An aspartate in a cluster of acidic side chains, next to a methionine-rich patch, marked the binding site on the target, a putative outer membrane protein from Bacteroidota. The binder was an 85-residue miniprotein. All structures and binding outcomes here were computed, and none was measured in an assay.

Target sequence: MKNLSLSISAVAVIFTLFSCNSDAKKSENAVGLAGTPSSYDASTTVHDASDTSSNFNTTFAVKAGAGGMMEVELGTIAQQNAKSPRVKGFGAMMVKDHTKANKELMALATSKGITIPSTMPVEMQNHINEMKKMKGADFDKHYMSMMTDDHKEDIDLFEKASKNAPDADIKAFATKTLPVLNTHLDSAKAIKDAVD

Starting binder: NEKLKKAKKSNKTLKKMVDNVNFDFLEDEKKTLKKQFKEVFPDDDLDLEKPYAEEFIFRLVLASRVVRMEVKKLELENGVPDDDD

Here is the predicted structure of the unmutated complex.
């Protein structure tokens, strides 16, 4: 069983990509595969509808779970480290709303036989905890910039699921959650503008 | 500035890997992804069968977000305006 060593390798990729991600000859960029729109059409359903349907649901659930876990971790730090009361309040909203959404997602995924990892890998937690070294206005600016971009990504993910998820319960969960994510993004943009 | 430029390149690569990890893969696409994974993680093998695929996707999304966080930190440190797009 090799699954545990995979987690260490994911952390090593982060370090490598930051320090020296320059062996361009050795890396066939996943971009090349993604940047071939003729072989992947957003309007095209995939090869085996049954298998493809299962893969879509699993991919959404795991991506959404990872994103929500990240938002809870960062929101917890923001409650401690933010200078602005508005940023602290936003952090609290992130913890509350994403904890609730993640709990619903986990229950739904379990009922569908989907495994969402539930533990933040230690190496990832260590990188997240570097945010604790930043304080004051710099923390507020950094955190709100991050939250704006993260919620844009979350909304894109959930919009695609609300339209394309084959499982009706997953589609409904995505549809129900989108208004919450849009409220978060609107708040994040407003606070980002205010913190400079 | 050179450190920020490298971080932005890594961020774009990870974002695209996250986008491509959608399980609508043909077998040829899985083979390509396994090859690309091995070039980045030479000591590991990518397993796209459950439960290894779920763990990989989970960690890939987290890694992408951490790299984005580092890009945002570097932009702030260098006085570079936040990139809205």
């Amino acid at each position: 069983m090799k699954n545990l060593s995979l987690s260490i390798s994911a952390v090593a990729v982060i370090f490598t990509l930051f320090s020296c991600n320059s062996d361009a000859k050795k890396s066939e960029n996943a971009v090349g595969l993604a940047g071939t729109p003729s072989s992947y059409d957003a309007s095209t359903t995939v090869h085996d509808a049954s298998d493809t349907s299962s893969n879509f649901n699993t991919t959404f659930a795991v991506k959404a779970g990872a994103g929500g876990m990240m938002e809870v971790e960062l929101g917890t730090i923001a409650q401690q480290n933010a200078k602005s009361p508005r940023v602290k309040g936003f952090g609290a909203m992130m913890v509350k709303d994403h904890t609730k959404a993640n709990k619903e997602l986990m229950a739904l995924a379990t009922s569908k036989g989907i495994t969402i990892p539930s533990t933040m890998p230690v190496e990832m937690q260590n990188h997240i905890n570097e945010m604790k070294k930043m304080k004051g206005a710099d923390f507020d600016k950094h955190y709100m910039s991050m939250m704006t971009d993260d919620h844009k990504e979350d909304i894109d993910l959930f919009e695609k699921a609300s339209k394309n998820a084959p499982d009706a319960d997953i589609k409904a969960f995505a549809t129900k959650t989108l208004p919450v994510l849009n409220t978060h993004l609107d708040s994040a943009k407003a606070i980002k503008d205010a913190v400079d | 500035n050179e450190k920020l430029k490298k971080a932005k390149k890594s961020n774009k690569t990870l974002k695209k890997m996250v986008d491509n990890v959608n399980f609508d893969f043909l077998e040829d696409e899985k083979k390509t992804l396994k090859k690309q994974f091995k070039e980045v993680f030479p000591d590991d093998d990518l397993d796209l069968e459950k439960p290894y695929a779920e763990e990989f996707i989970f960690r890939l999304v987290l890694a992408s977000r951490v790299v984005r966080m580092e890009v945002k930190k570097l932009e702030l440190e260098n006085g570079v305006p936040d990139d809205d797009d």

The binder's third helix supplied most of the starting interface. Its F58, L62, V66 and M69 lay against largely nonpolar target surface, while its R65 and R68 both paired with that aspartate, the target's D150. Each mutant was built from the working design, the best up to that point, and compared with it.

## Mutant 1: Q36R, D44N, R68H

This variant was expected to bind much less tightly than the working design. It gave no reliable docked structure. Binder Q36, in helix 2, and D44, in a loop, had made no stable contacts, whereas R68 had formed salt bridges with target D150 and E153. A shorter, mostly neutral histidine probably could not replace those, though the substitutions were not separated.

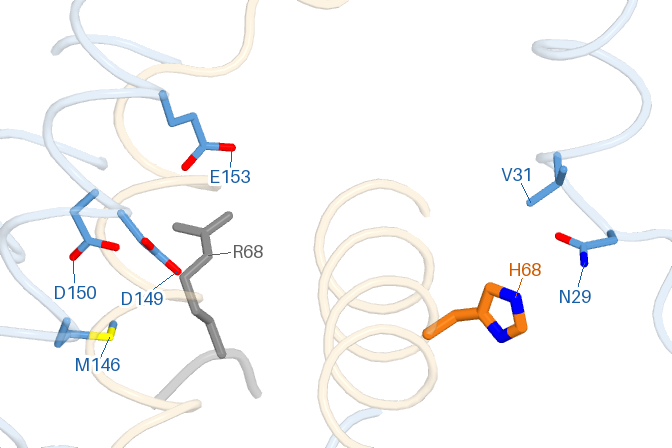
R68H overlaid on the earlier pose near target M146, D149, D150 and E153, with the old side chain gray, the new one orange and target residues blue. In every panel, a dashed line is a polar contact in that particular model; only those that persist from model to model count as bonds in the text.

## Mutant 2: F23L, F25K, E54P

Relative to the working design, these substitutions made a better predicted binder, and all were carried forward. In a binder loop, L23 kept the phenylalanine's contact with target N55, and position 25 stayed off the interface. In helix 3, E54 had rested on target T58 and V62, while proline only grazed them and P117. The pose shifted, and the contacts did not explain the gain.

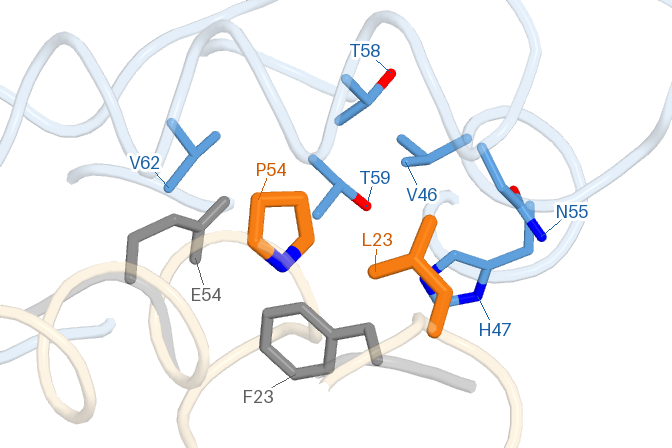
E54P and F23L near target N55, T58, T59 and V62, with the old binder overlaid on the new pose.

## Mutant 3: P42G, F58Y, M69I

When evaluated, this mutant was predicted to bind far more weakly. No dependable pose emerged. Binder F58 had lain against target V62, A66, M69, P117 and T119, and binder M69 against target M131 and M146. An added hydroxyl or a branched isoleucine may have fitted poorly, or glycine may have loosened the loop at position 42, which had no lasting target contact.

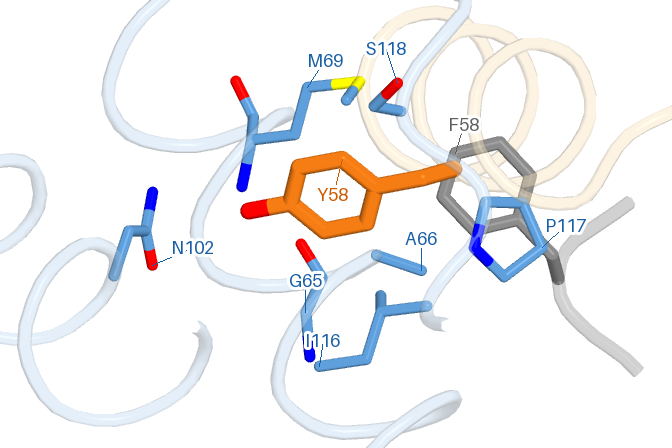
F58Y overlaid on the earlier pose near target A66, M69 and P117.

## Mutant 4: R68M

The R68M variant showed much poorer predicted binding. In helix 3, methionine lost the arginine's salt bridges to target D150 and E153 and its packing on M146, touching only D149. The binder shifted, and its D82 lost a hydrogen bond to target S145. A new salt bridge from binder K15 to target E153 did not compensate. This lone substitution suggested that the acidic cluster needed a positive partner at position 68.

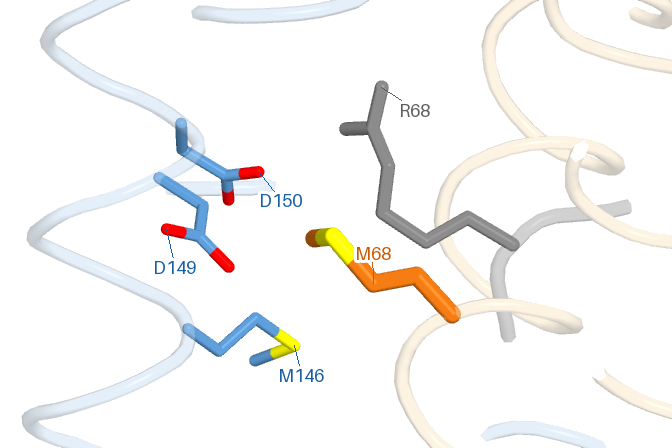
R68M near target M146, D149 and D150, with the old binder overlaid on the new pose.

## Mutant 5: V66L

Our model estimated that V66L diminished binding. Leucine kept the valine's contacts with target M124 and H127 and also reached M70, but the pose moved and binder L62 came off target P121. The extra bulk may have nudged helix 3 out of its seat.

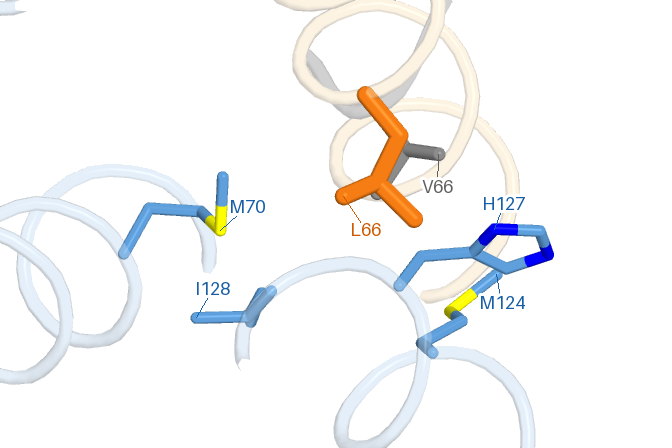
V66L near target M70, M124 and H127, with the old binder overlaid on the new pose.

## Mutant 6: P54A, R65K

This helix 3 variant was expected to bind less tightly than the working design. Alanine, like proline, only brushed the target. Binder R65 had bridged to target E71, D150, E153 and D154, and in the shifted pose lysine kept only the bridges to D150 and E153. Arginine's broad guanidinium group probably spanned the cluster better than a single amine, although P54A may have contributed.

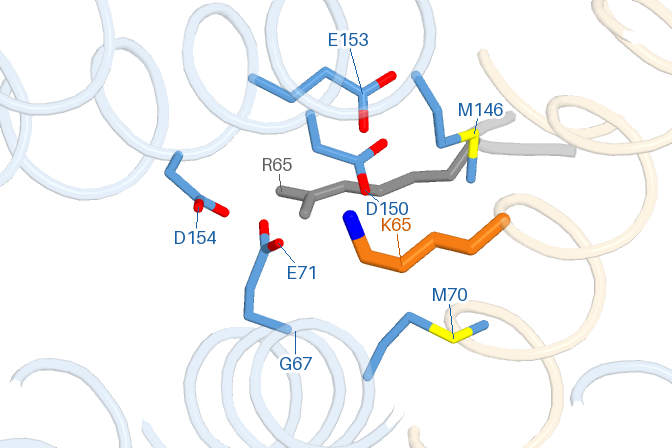
R65K near target E71, D150, E153 and D154.

## Mutant 7: L46K, R65N, K73H

Compared with the working design, these substitutions made a far poorer predicted binder. The short, neutral N65 touched target M70 but formed no salt bridges, the likeliest cause. The pose also moved, binder loop position 46 lost its light contact with target E123 and M124, and H73 in helix 3 stopped packing on target H142 while keeping a backbone hydrogen bond to it.

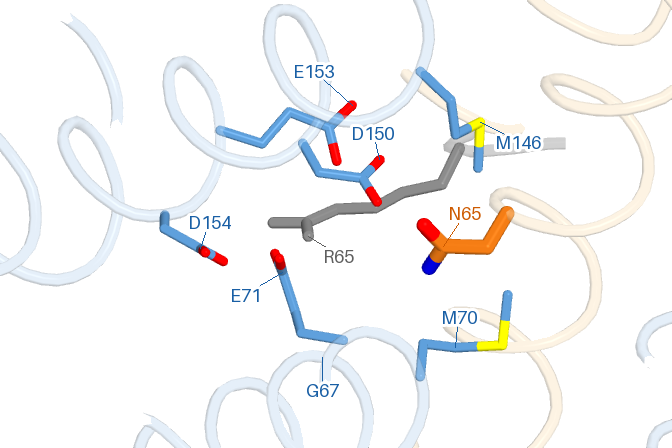
R65N near target M70, E71, D150, E153 and D154.

## Mutant 8: L23D, K50D, V61F

On evaluation, this mutant was predicted to bind more weakly. Among the binder's loop residues, D23 lost the leucine's contact with target N55, and position 50 remained unengaged. In helix 3, F61 met the same target K63 and A66 as valine had, but the pose shifted and binder R68 left target M146. Crowding by the ring was plausible, as was a cost from adding negative charge against an acidic site.

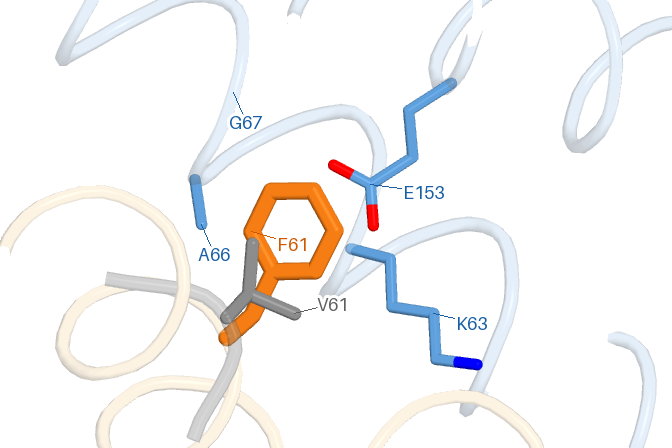
V61F near target K63, A66 and G67.

## Mutant 9: M69W

The M69W variant showed essentially unchanged predicted binding and was not retained. In a shifted pose, tryptophan preserved the methionine's packing on target M131 and M146 and its backbone hydrogen bond to H142, and extended to L74, F139 and Y143. This part of the target evidently had room for a large ring, but the wider contact brought no net gain.

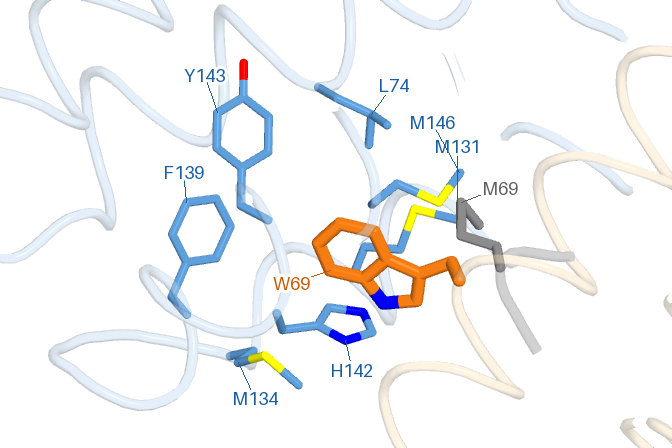
M69W among target L74, M131, F139, H142, Y143 and M146.

## Mutant 10: Y52N

Our model estimated that Y52N boosted binding, and it joined the working design. Neither residue made a persistent target contact from this loop just before helix 3, so the contacts offered no explanation. Asparagine may have suited the loop's shape better.

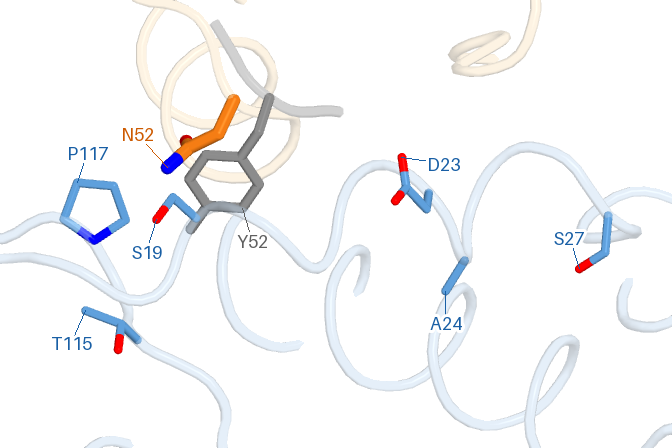
Y52N with target S19, D23, T115 and P117.

## Mutant 11: L62Q

The L62Q variant was expected to bind about as well as the working design, which kept leucine. Glutamine still lay against target M70, M120 and M124 but lost A66 and P121, and binder F58 lost target T119. Flexible methionines may have accommodated the polar side chain along this stretch of helix 3.

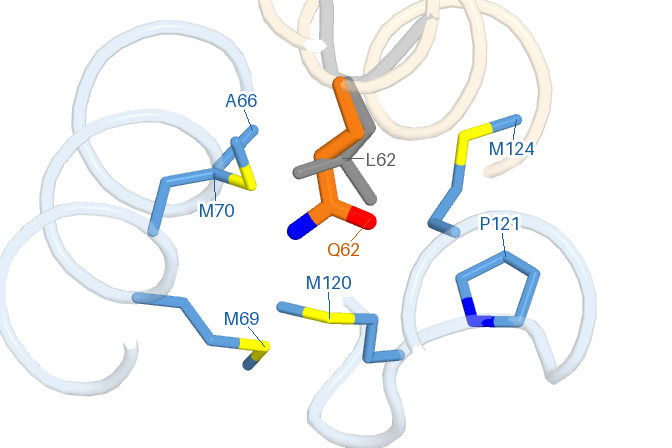
L62Q among target A66, M70, M120, P121 and M124.

## Mutant 12: P54E, M69L, D84Q

Relative to the working design, this combination made a much poorer predicted binder. Binder E54 rested on target T58. L69 kept target M146 but lost M131 and the backbone hydrogen bond to H142, and Q84, in the tail, lost the salt bridge to target K192. As the pose moved, binder F37 and F41 left target M124 and H127, respectively. Leucine may have lacked the reach of methionine or tryptophan, but its effect was not isolated.

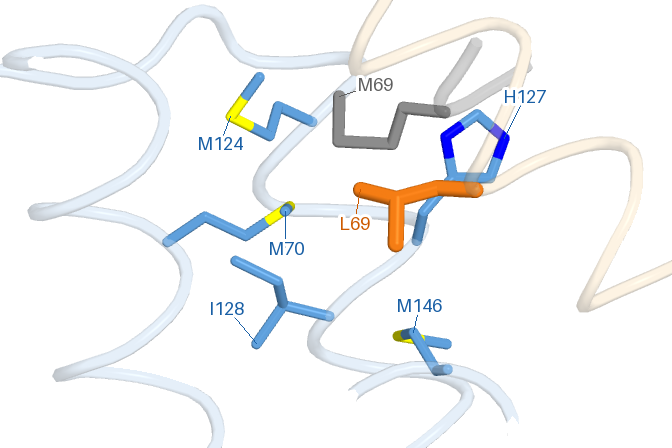
M69L near target M70, H127 and M146, with the old binder overlaid on the new pose.

## Mutant 13: V80I

Once evaluated, V80I was predicted to bind about as strongly as the working design, and it was not kept. Neither side chain engaged the target from the binder's tail, consistent with an extra methylene making little difference.

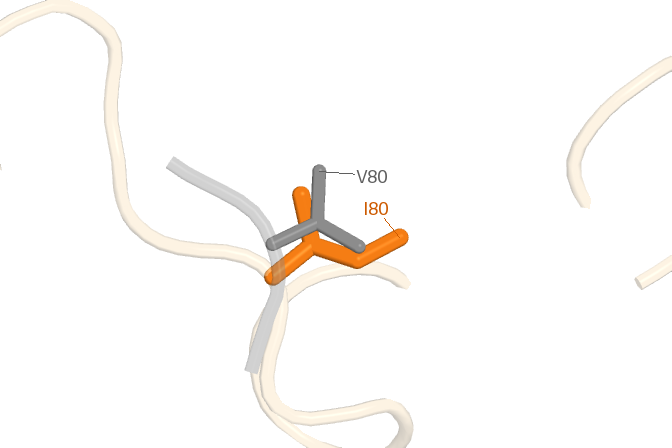
V80I, with no target residue near enough to be drawn.

## Mutant 14: R59M, E75K

This helix 3 variant showed better predicted binding, and both substitutions were carried forward. Methionine gave up the arginine's salt bridge to target E123, kept P121 and added M124, a plausible match for that nonpolar surface. Binder F37 gained target H127, while binder L76 and D82 lost packing on target K141 and K192, respectively. Position 75 stayed out of contact, but its charge reversal may have favored the acidic site, so neither substitution could take sole credit.

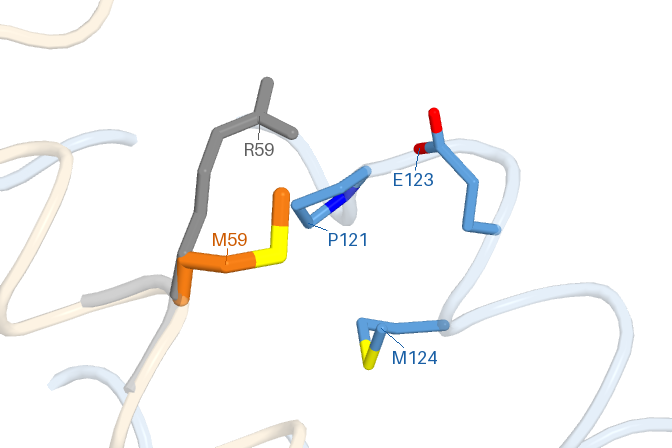
R59M near target P121, E123 and M124.

## Mutant 15: P54E, F58Q

Our model estimated that this helix 3 pair left binding about the same, and it was not adopted. Binder E54 packed against target T58, V62 and P117, which proline had only skimmed. Q58 kept target P117 and hydrogen-bonded to the backbone of T119, but lost the ring's contacts with V62, A66, M69 and P121. The new interactions may have offset the lost ones.

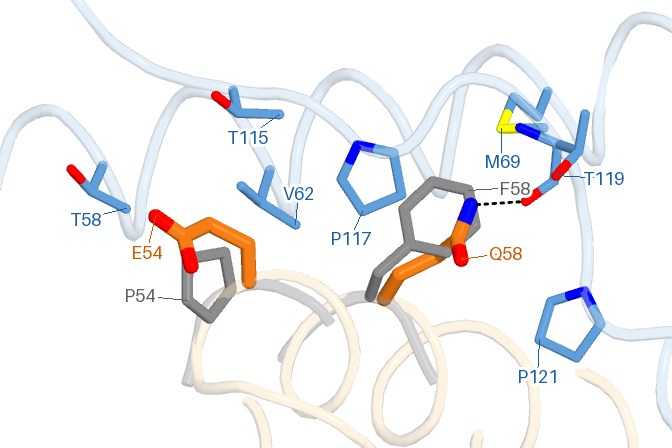
F58Q and P54E near target T58, V62, P117 and T119.

## The resulting design

The best design was mutant 14, which carried F23L, F25K, Y52N, E54P, R59M and E75K. It had a confidently modelled interface and was predicted to bind far better than the starting binder.

Final binder: NEKLKKAKKSNKTLKKMVDNVNLDKLEDEKKTLKKQFKEVFPDDDLDLEKPNAPEFIFMLVLASRVVRMEVKKLKLENGVPDDDD

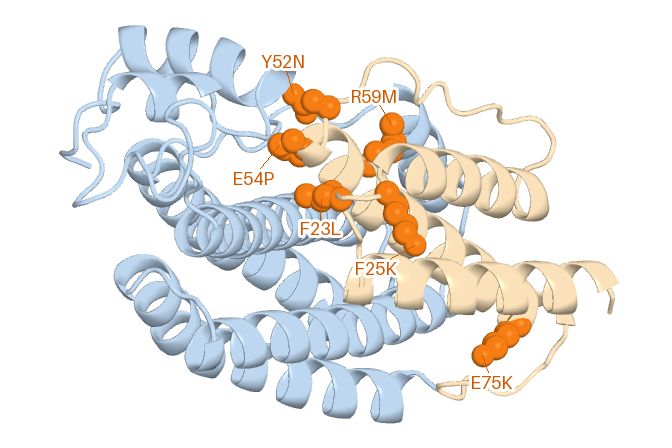
The whole final complex, with the target pale blue, the binder pale orange and side chains that differ from the start as orange spheres.

## What the target wanted

The predictions favored arginine at binder positions 65 and 68, facing the target's E71, D150, E153 and D154. Every mutant that replaced either fared worse, though only R68M was tested alone. Binder K72 and D82 extended this polar edge to target D149 and K192, respectively.

Along the methionine-rich patch, the predictions favored fit over bulk: valine rather than leucine at binder position 66, a long nonpolar methionine or tryptophan at 69, and possibly methionine at 59. Binder F58 and L62 packed broadly, yet glutamine was tolerated at 62, and at 58 alongside P54E. Away from direct contact, asparagine was preferred to tyrosine at 52.

The main things to avoid were removing either arginine and enlarging position 66. Tyrosine at 58, phenylalanine at 61, and leucine or isoleucine at 69 also warranted caution, though each appeared only with other substitutions.